# Side chains at the interface of a minibinder and an anti-sigma factor antagonist

The target is an anti-sigma factor antagonist from Deinococci, possibly a single domain of the protein, and the binder is a 73-residue miniprotein.

Target: MIEWTQPTPGVAHFTITGRLDAHEAPKLRESFERAREAGASRFEVAMDRVDFMDSSGLAAVVSGLKASRLEGGELIIVSPSPMVRKVLELTLLDQVIPIANAASSGEGSS

Starting design: MKEFDKYFLKFMVKIISELFEIFKDSEDFDKDFRKIQLKLVKQILRKTKNKPEFKDERGELKELKNFKKFLSQ

Predicted complex (target, then binder):
């Protein structure tokens, strides 16, 4: 399940729950596009409730990162689940995607 | 551990291919991702050199062929 809000102007907060796979990846990509059309360039993606992610899901997140940076913003993964953290570490994407923990100061910046 | 390694290597090969498609047209962003992609390709090649399930009929990593060609430019 993918939901998003705009807590402040220019910022979109996405919540992903359950599986992020080839079925959900298009929905996430569409959500990033809708948020960009609504004026958001900073994407905060909460992944603390993601219990499965494949390459299609991860690629969708990275597409959002590209889109955000093209608008001069950033994509931040917030509180990735243990599975998501493992995937990010093993793909070395933790070195290029900012990661924040719930305390907002948990640096993922490299 | 053997089954986990196989599935994870398939995942890694797939994600490298998808990342390449995402960033092939991005100059500035591609520089940082290019460095990471190089590290990932080297890791995959090392871990798959004796694993035919990741190779096509010619013994090459099919999903990485375009990426290797890109790196050799």
């Amino acid at each position: 399940m993918i939901e998003w809000t705009q807590p402040t102007p220019g910022v979109a907060h996405f919540t992903i729950t359950g599986r992020l796979d080839a079925h959900e990846a298009p929905k996430l990509r569409e959500s990033f596009e809708r948020a960009r059309e609504a004026g958001a360039s900073r994407f905060e993606v909460a992944m603390d409730r993601v219990d499965f992610m494949d390459s299609s899901g991860l690629a969708a997140v990275v597409s959002g990162l590209k889109a955000s940076r093209l608008e001069g913003g950033e994509l931040i993964i917030v509180s990735p689940s243990p599975m998501v953290r493992k995937v990010l570490e093993l793909t070395l994407l933790d070195q290029v995607i900012p990661i924040a923990n719930a305390a907002s100061s948990g640096e993922g910046s490299s | 551990m053997k089954e986990f390694d196989k599935y994870f290597l398939k995942f890694m090969v797939k994600i490298i291919s998808e990342l390449f498609e995402i960033f092939k047209d991005s100059e500035d962003f591609d520089k940082d991702f290019r460095k990471i992609q190089l590290k990932l390709v080297k890791q995959i090649l090392r871990k798959t050199k004796n694993k035919p399930e990741f190779k096509d009929e010619r013994g090459e990593l099919k999903e990485l062929k375009n990426f290797k060609k890109f790196l050799s430019q």

The binder's first helix lays F8, F11, M12, I15, L19 and I22 across a largely nonpolar target surface that includes L58, A59, V62, V87 and L90. The following loop passes target K66 and R69. The second helix brings F33, I36, K39 and L40 against target L65 and the stretch from T91 to V96.

All structures here are computed, and each change in binding reflects a model's assessment of the interface rather than a measurement. Each round makes one or more swaps in the binder and compares the result with the running best.

## Round 1: F33V

Binder F33, in the second helix, rests on target V62, L65, L93 and V96. With valine there, predicted binding improves, and the swap is kept.

V33 touches only target V96. Binder D32 gains a salt bridge to target R69 and contact with V96, while binder S26 loses its hydrogen bond to target K66. Removing the ring may let neighboring residues settle more favorably.

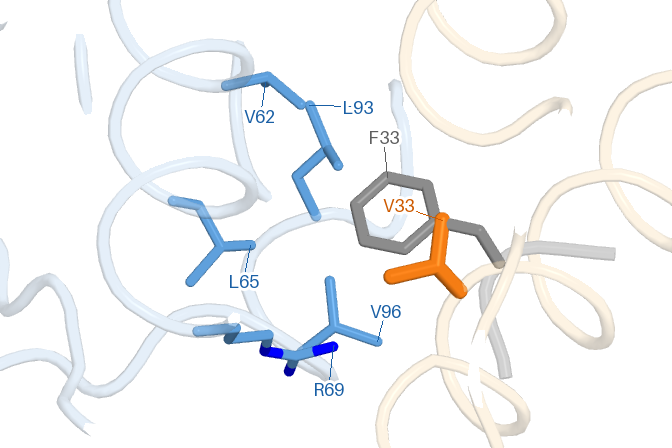
F33V beside target V62, L65, R69, L93 and V96, with the old side chain gray, the new one orange and target residues blue. The close-ups each come from a single predicted structure, whose polar contacts are dashed; the text counts only contacts that most of the models share.

## Round 2: F11Y, F29D and D32Y

Binder F11 lies against target D54, S55, L58 and V87. Loop residue F29 touches target R69 and L70, with a backbone hydrogen bond to R69, and D32 pairs with R69 and touches V96. The variant ranks far worse and is dropped.

The model cannot place it reliably. A buried hydroxyl at position 11 or loss of the salt bridge could be responsible, but the swaps cannot be separated.

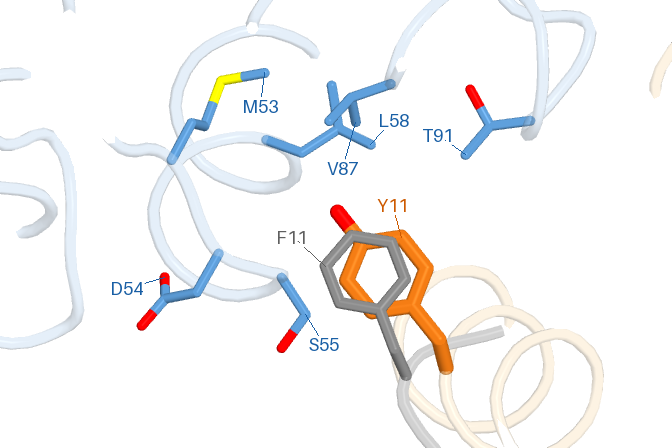
F11Y with target M53, D54, S55, L58, V87 and T91.

## Round 3: I15F and E63V

Binder I15, in the first helix, now touches only target L58, and binder E63, in the third, has no lasting target contact. The pair ranks better and becomes the running best.

F15 spreads across target L58, A59, V62, T91 and L93, although binder L19 loses V62. Binder V63 stays clear of the target. The ring plausibly fills a nonpolar hollow, but neither swap is tested alone.

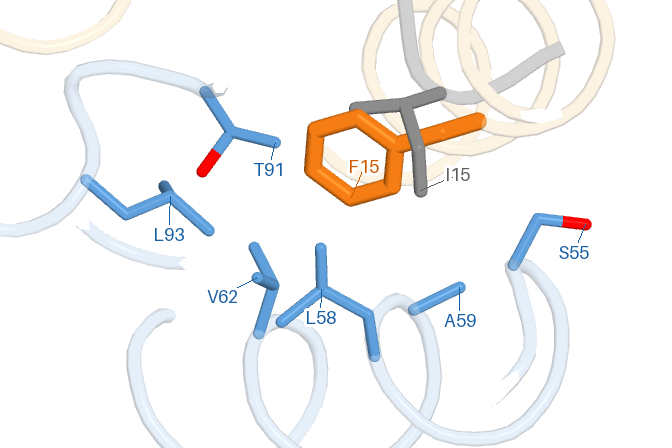
I15F among target S55, L58, A59, V62, T91 and L93.

## Round 4: K14G, F23Y and S72E

Binder K14 grazes target S55, loop residue F23 rests on target V62 and K66, and S72, in the third helix, makes no persistent contact. Predicted binding improves, and all three swaps carry forward.

The new residues have much the same contacts as the old. Elsewhere, binder L19 regains target V62, I22 hydrogen-bonds to K66 through the backbone, and I36 reaches Q95. Binder F15 loses target T91, and D25 and F29 lose backbone hydrogen bonds. These shifts offer no clear explanation.

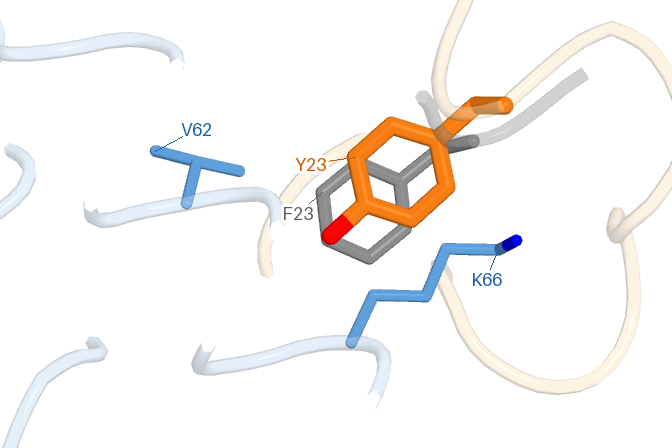
F23Y against target V62 and K66.

## Round 5: I22F and Q43L

Binder I22, at the end of the first helix, touches target A59, S63 and K66 and has a backbone hydrogen bond to K66. Binder Q43, in the second helix, brushes target L92. This variant is predicted to bind worse.

F22 keeps target S63 and K66 but loses A59 and the hydrogen bond, and L43 has no stable contact. The ring may be too bulky, though either swap could contribute.

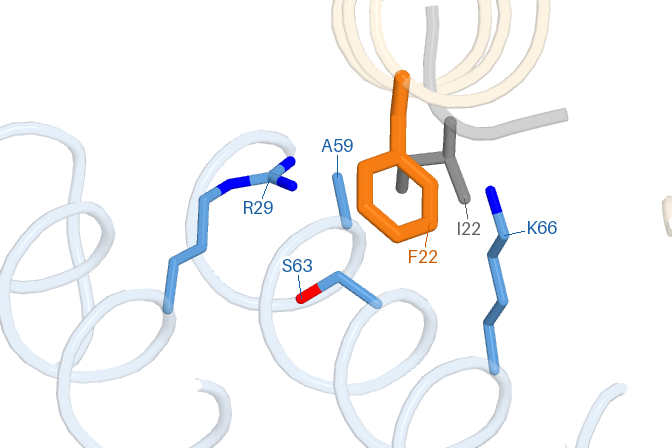
I22F with target R29, A59, S63 and K66.

## Round 6: I22E

Glutamate now replaces binder I22 and its fit against target A59, S63 and K66. Predicted binding is reduced.

E22 forms a salt bridge with target R29 and a hydrogen bond with S63, and binder E18 gains a hydrogen bond to target S56. However, position 22 leaves A59 and K66, and binder Y23 loses target V62. Exposed polar bonds, which compete with water, apparently do not repay the lost packing.

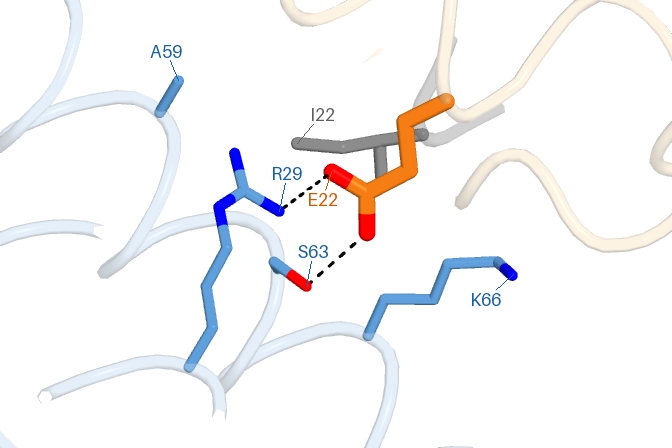
I22E near target R29, A59, S63 and K66.

## Round 7: F15I and I22V

Binder F15 covers target S55, L58, A59, V62 and L93, while I22 spans A59, S63 and K66. Shrinking both gives a design that ranks worse.

I15 reaches target S55, L58 and T91, and V22 keeps only S63 and the backbone bond to K66. Binder F11 also loses target L58. Neither new residue covers A59, suggesting that the helix underfills this surface.

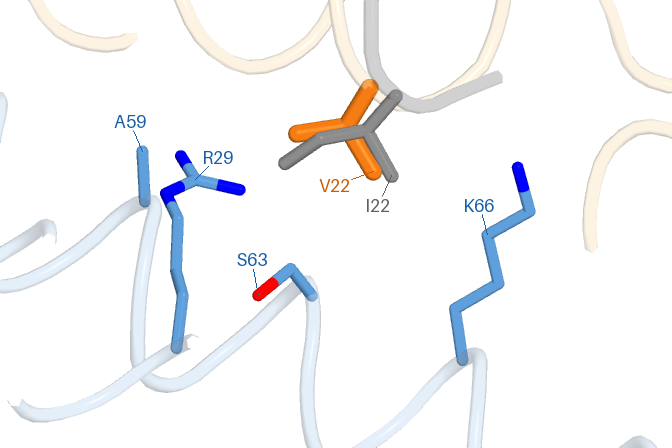
I22V alongside target R29, A59, S63 and K66.

## Round 8: D32E

Binder D32, early in the second helix, pairs with target R69 and touches V96. Lengthening it by one carbon reduces predicted binding.

E32 keeps both interactions, so the contacts do not explain the loss. The shorter, less flexible aspartate may hold its charge in place more easily.

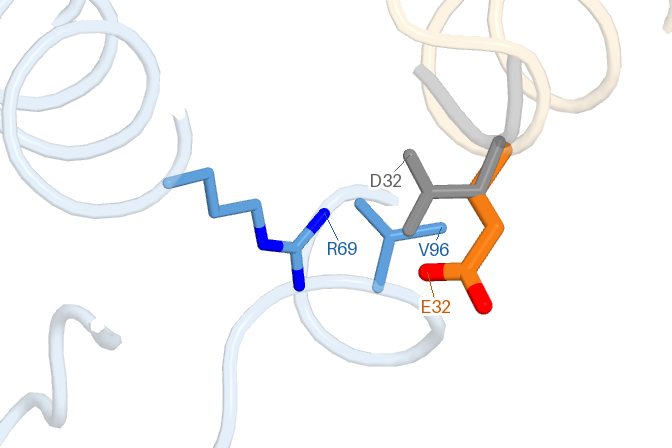
D32E with target R69 and V96.

## Round 9: F8Y, F11M and F15L

These phenylalanines line the binder's first helix: F8 on target L90, F11 on D54, S55, L58 and V87, and F15 on S55, L58, A59, V62 and L93. Predicted binding falls steeply.

Y8 still meets target L90, but M11 only grazes S55, and L15 touches just L58 and T91. Binder Q37 loses its hydrogen bond to the target T91 backbone. Nonpolar character alone seems insufficient without the rings' shape, although blame cannot be assigned to one swap.

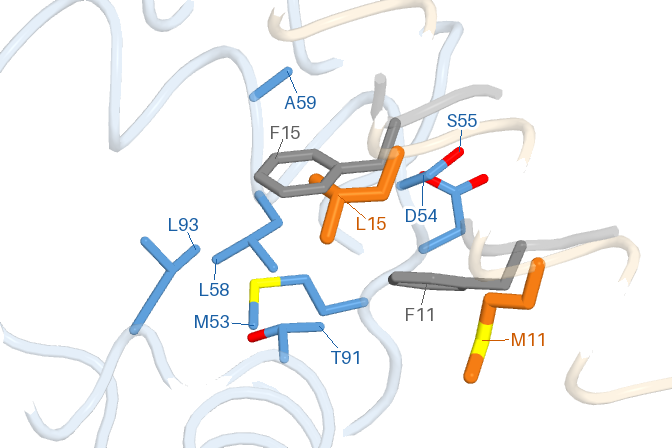
F15L and F11M with target M53, D54, S55, L58, A59, T91 and L93.

## Round 10: G14K, Y23F and F29L

Binder G14 skims target S55, Y23 rests on target V62 and K66, and F29 by now has no regular contact. Predicted binding is essentially unchanged, and the running best stays.

K14 meets target S55, F23 keeps the tyrosine's partners, and L29 touches target R69 and forms a backbone hydrogen bond with it. Binder F15 and V33 gain contacts, while Q37 loses its hydrogen bond. These positions appear tolerant, unless opposing effects cancel.

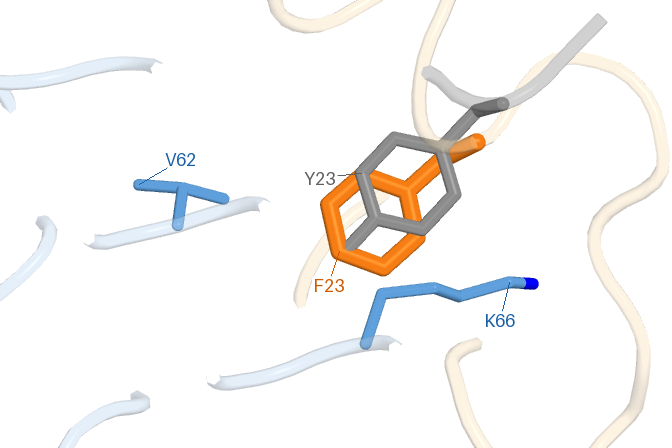
Y23F against target V62 and K66.

## Round 11: F11V

Binder F11, lying on target D54, S55, L58 and V87, is swapped alone. The design ranks worse.

V11 scarcely reaches target S55, and a new contact between binder F15 and target T91 does not compensate. This isolates the value of F11, whose ring probably covers a patch that valine cannot span.

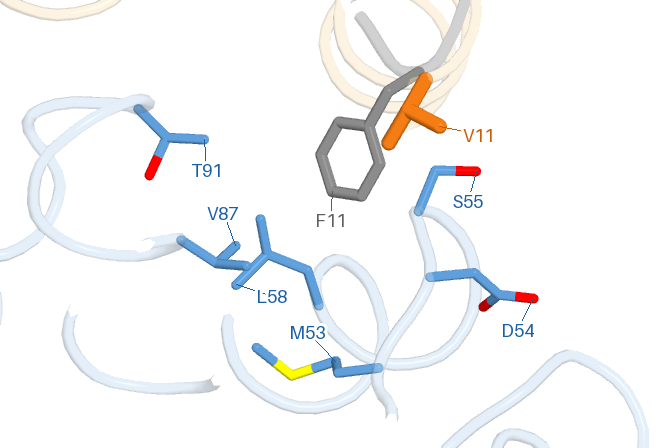
F11V with target M53, D54, S55, L58, V87 and T91.

## Round 12: E18V, I36F and L40F

Binder E18, in the first helix, pairs with target R29 and touches A59. In the second helix, I36 meets target L92, Q95 and V96, and L40 meets T91 and L92. The variant is predicted to bind far worse.

No dependable binding arrangement emerges. The added rings may crowd the target around L92, and valine cannot keep the salt bridge, but the cause remains uncertain.

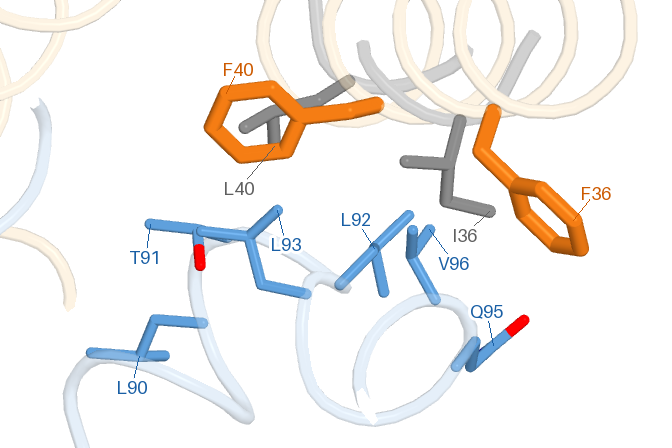
I36F and L40F beside target L90, T91, L92, L93, Q95 and V96.

## Round 13: F8V and F11Q

Binder F8 sits on target L90, and F11 on D54, S55, L58 and V87. Replacing both lowers predicted binding.

V8 loses regular contact, and Q11 only brushes target D54 and S55. Binder F15 trades target A59 for T91, and Q37 loses its hydrogen bond. The result fits a need for phenylalanine at 11, leaving the contribution of F8 unresolved.

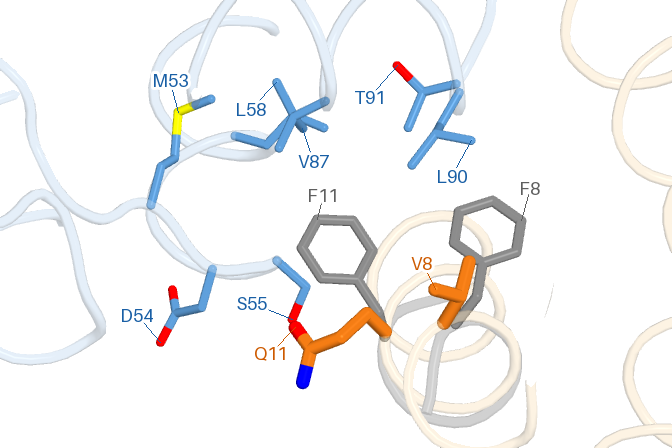
F11Q and F8V with target M53, D54, S55, L58, V87, L90 and T91.

## Round 14: E18K and L40V

Binder E18 pairs with target R29 and touches A59, while L40 rests on target T91 and L92. The pair of swaps ranks worse.

K18 lies along target S55, S56 and A59 without the salt bridge, and V40 keeps the leucine's partners. Placing a positive charge near target R29 is a plausible cause, though the shorter valine may also matter.

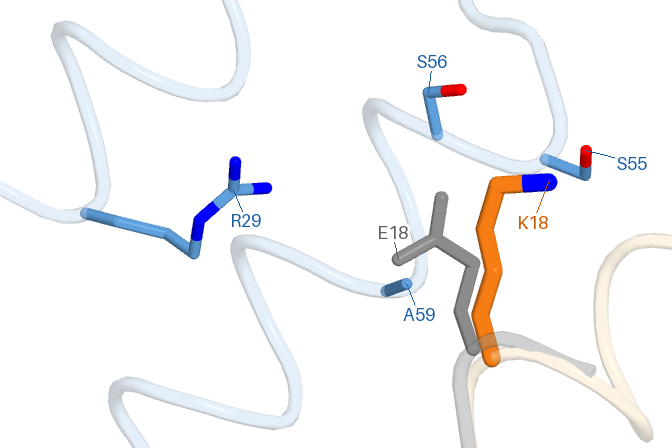
E18K with target R29, S55, S56 and A59.

## Round 15: I22F

The swap of binder I22, which touches target A59, S63 and K66, returns without Q43L. Predicted binding is reduced.

F22 now meets target R29, A59 and S63 but loses K66, including the backbone bond. Taken with the other variants here, this suggests that isoleucine has the size and shape to span A59 and K66.

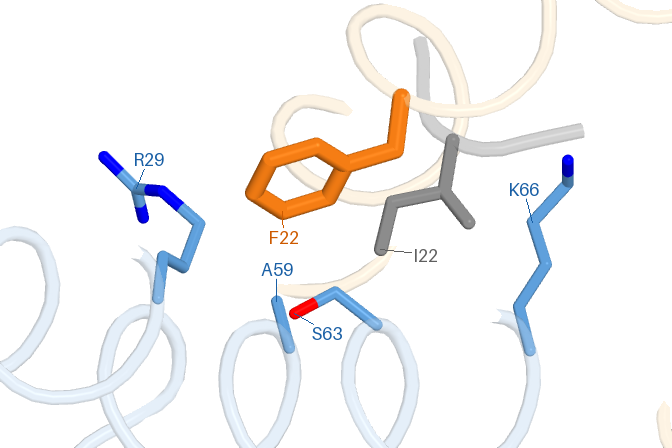
I22F on its own, with target R29, A59, S63 and K66.

## Round 16: Q43R

Binder Q43 lies at the edge of the interface, just brushing target L92. With arginine, the design ranks better and becomes the running best.

R43 makes equally faint contact, while binder D28, in the loop, gains a salt bridge to target K66. The benefit may be indirect, since the contacts at 43 do not account for it.

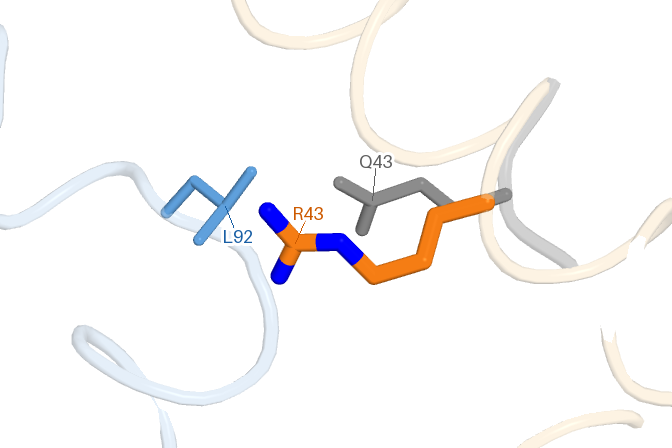
Q43R near target L92.

## Round 17: L40N

Binder L40 presses against target T91 and L92. Asparagine in its place is predicted to bind worse.

N40 keeps both neighbors and adds a hydrogen bond to the T91 backbone. Binder F15 gains target S55, but F8 loses T91, and I22 and D28 lose their packing and salt bridge, respectively, with K66. The hydrogen bond probably cannot replace leucine's nonpolar fit.

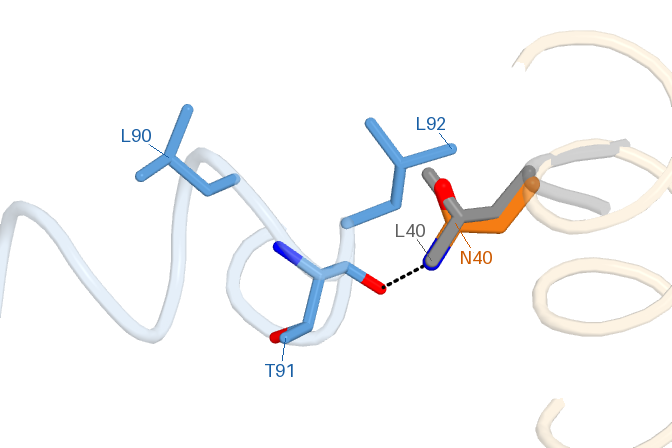
L40N with target L90, T91 and L92.

## Round 18: M1S and K39L

Binder M1 has no sustained target contact, and K39, in the second helix, lies on target L92. Predicted binding improves, and both swaps are kept.

S1 stays away from the target, and L39 touches the same L92. Leucine is plausibly a better partner for that nonpolar side chain, although its effect is not isolated.

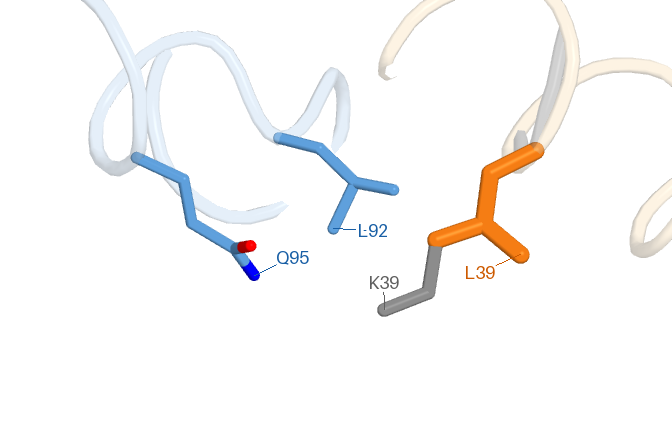
K39L beside target L92 and Q95.

## Round 19: D30P and L40N

Binder loop residue D30 now forms a salt bridge with target R69, and L40 rests on target T91 and L92. The variant ranks far worse and is discarded.

P30 hardly reaches R69. N40 again hydrogen-bonds to the target T91 backbone, and binder R43 to that of L90, but binder F8, E18 and I22 each lose an interaction. The drop exceeds that of L40N alone in round 17, hinting that proline adds a cost by removing the charge or constraining the loop.

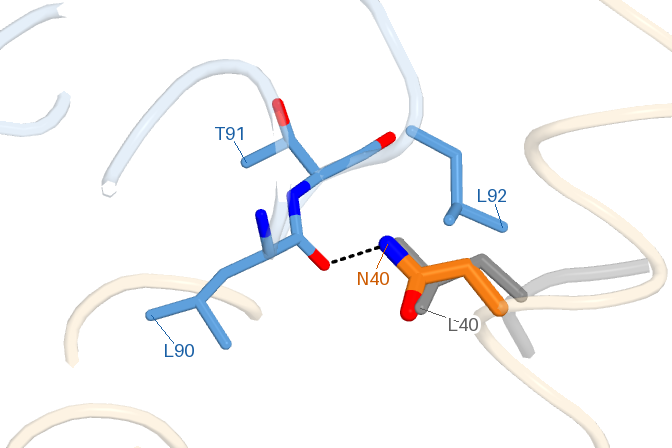
L40N, made together with D30P, near target L90, T91 and L92.

## The final design

The best design overall comes from round 18 and carries M1S, K14G, I15F, F23Y, F33V, K39L, Q43R, E63V and S72E. It ranks far better than the start, and its interface is predicted with confidence.

Final design: SKEFDKYFLKFMVGFISELFEIYKDSEDFDKDVRKIQLLLVKRILRKTKNKPEFKDERGELKVLKNFKKFLEQ

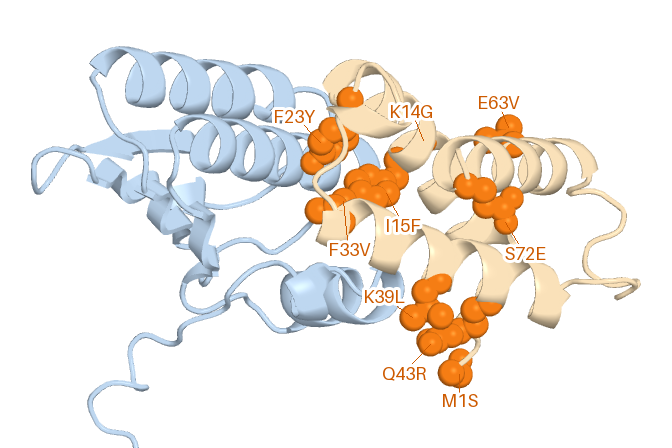
The final complex, with the target pale blue, the binder pale orange and side chains that differ from the start as orange spheres.

## What this target wants from a binder

On the binder's first helix, the predictions favor phenylalanine at 11, over target L58 and V87, and at 15, over L58, A59, V62 and L93. Isoleucine suits position 22, between target A59 and K66, and F8 extends the nonpolar face to target L90. On the second helix, they favor aliphatic I36, L39 and L40 around target L92, with valine rather than phenylalanine at 33. The evidence is firmest at 11, 22, 33 and 40, where swaps were tested alone.

Around this core, the favored design sets acidic residues against the target's basic ones: binder E18 with R29, D28 with K66, and D30 and D32 with R69. Aspartate is preferred to glutamate at 32, and arginine to glutamine at 43 for less clear reasons.

The predictions argue against giving up the rings at 11 and 15, adding bulk at 22, or removing the acidic partners. They also disfavor polar replacements at 22 and 40, even when these form new hydrogen bonds or a salt bridge.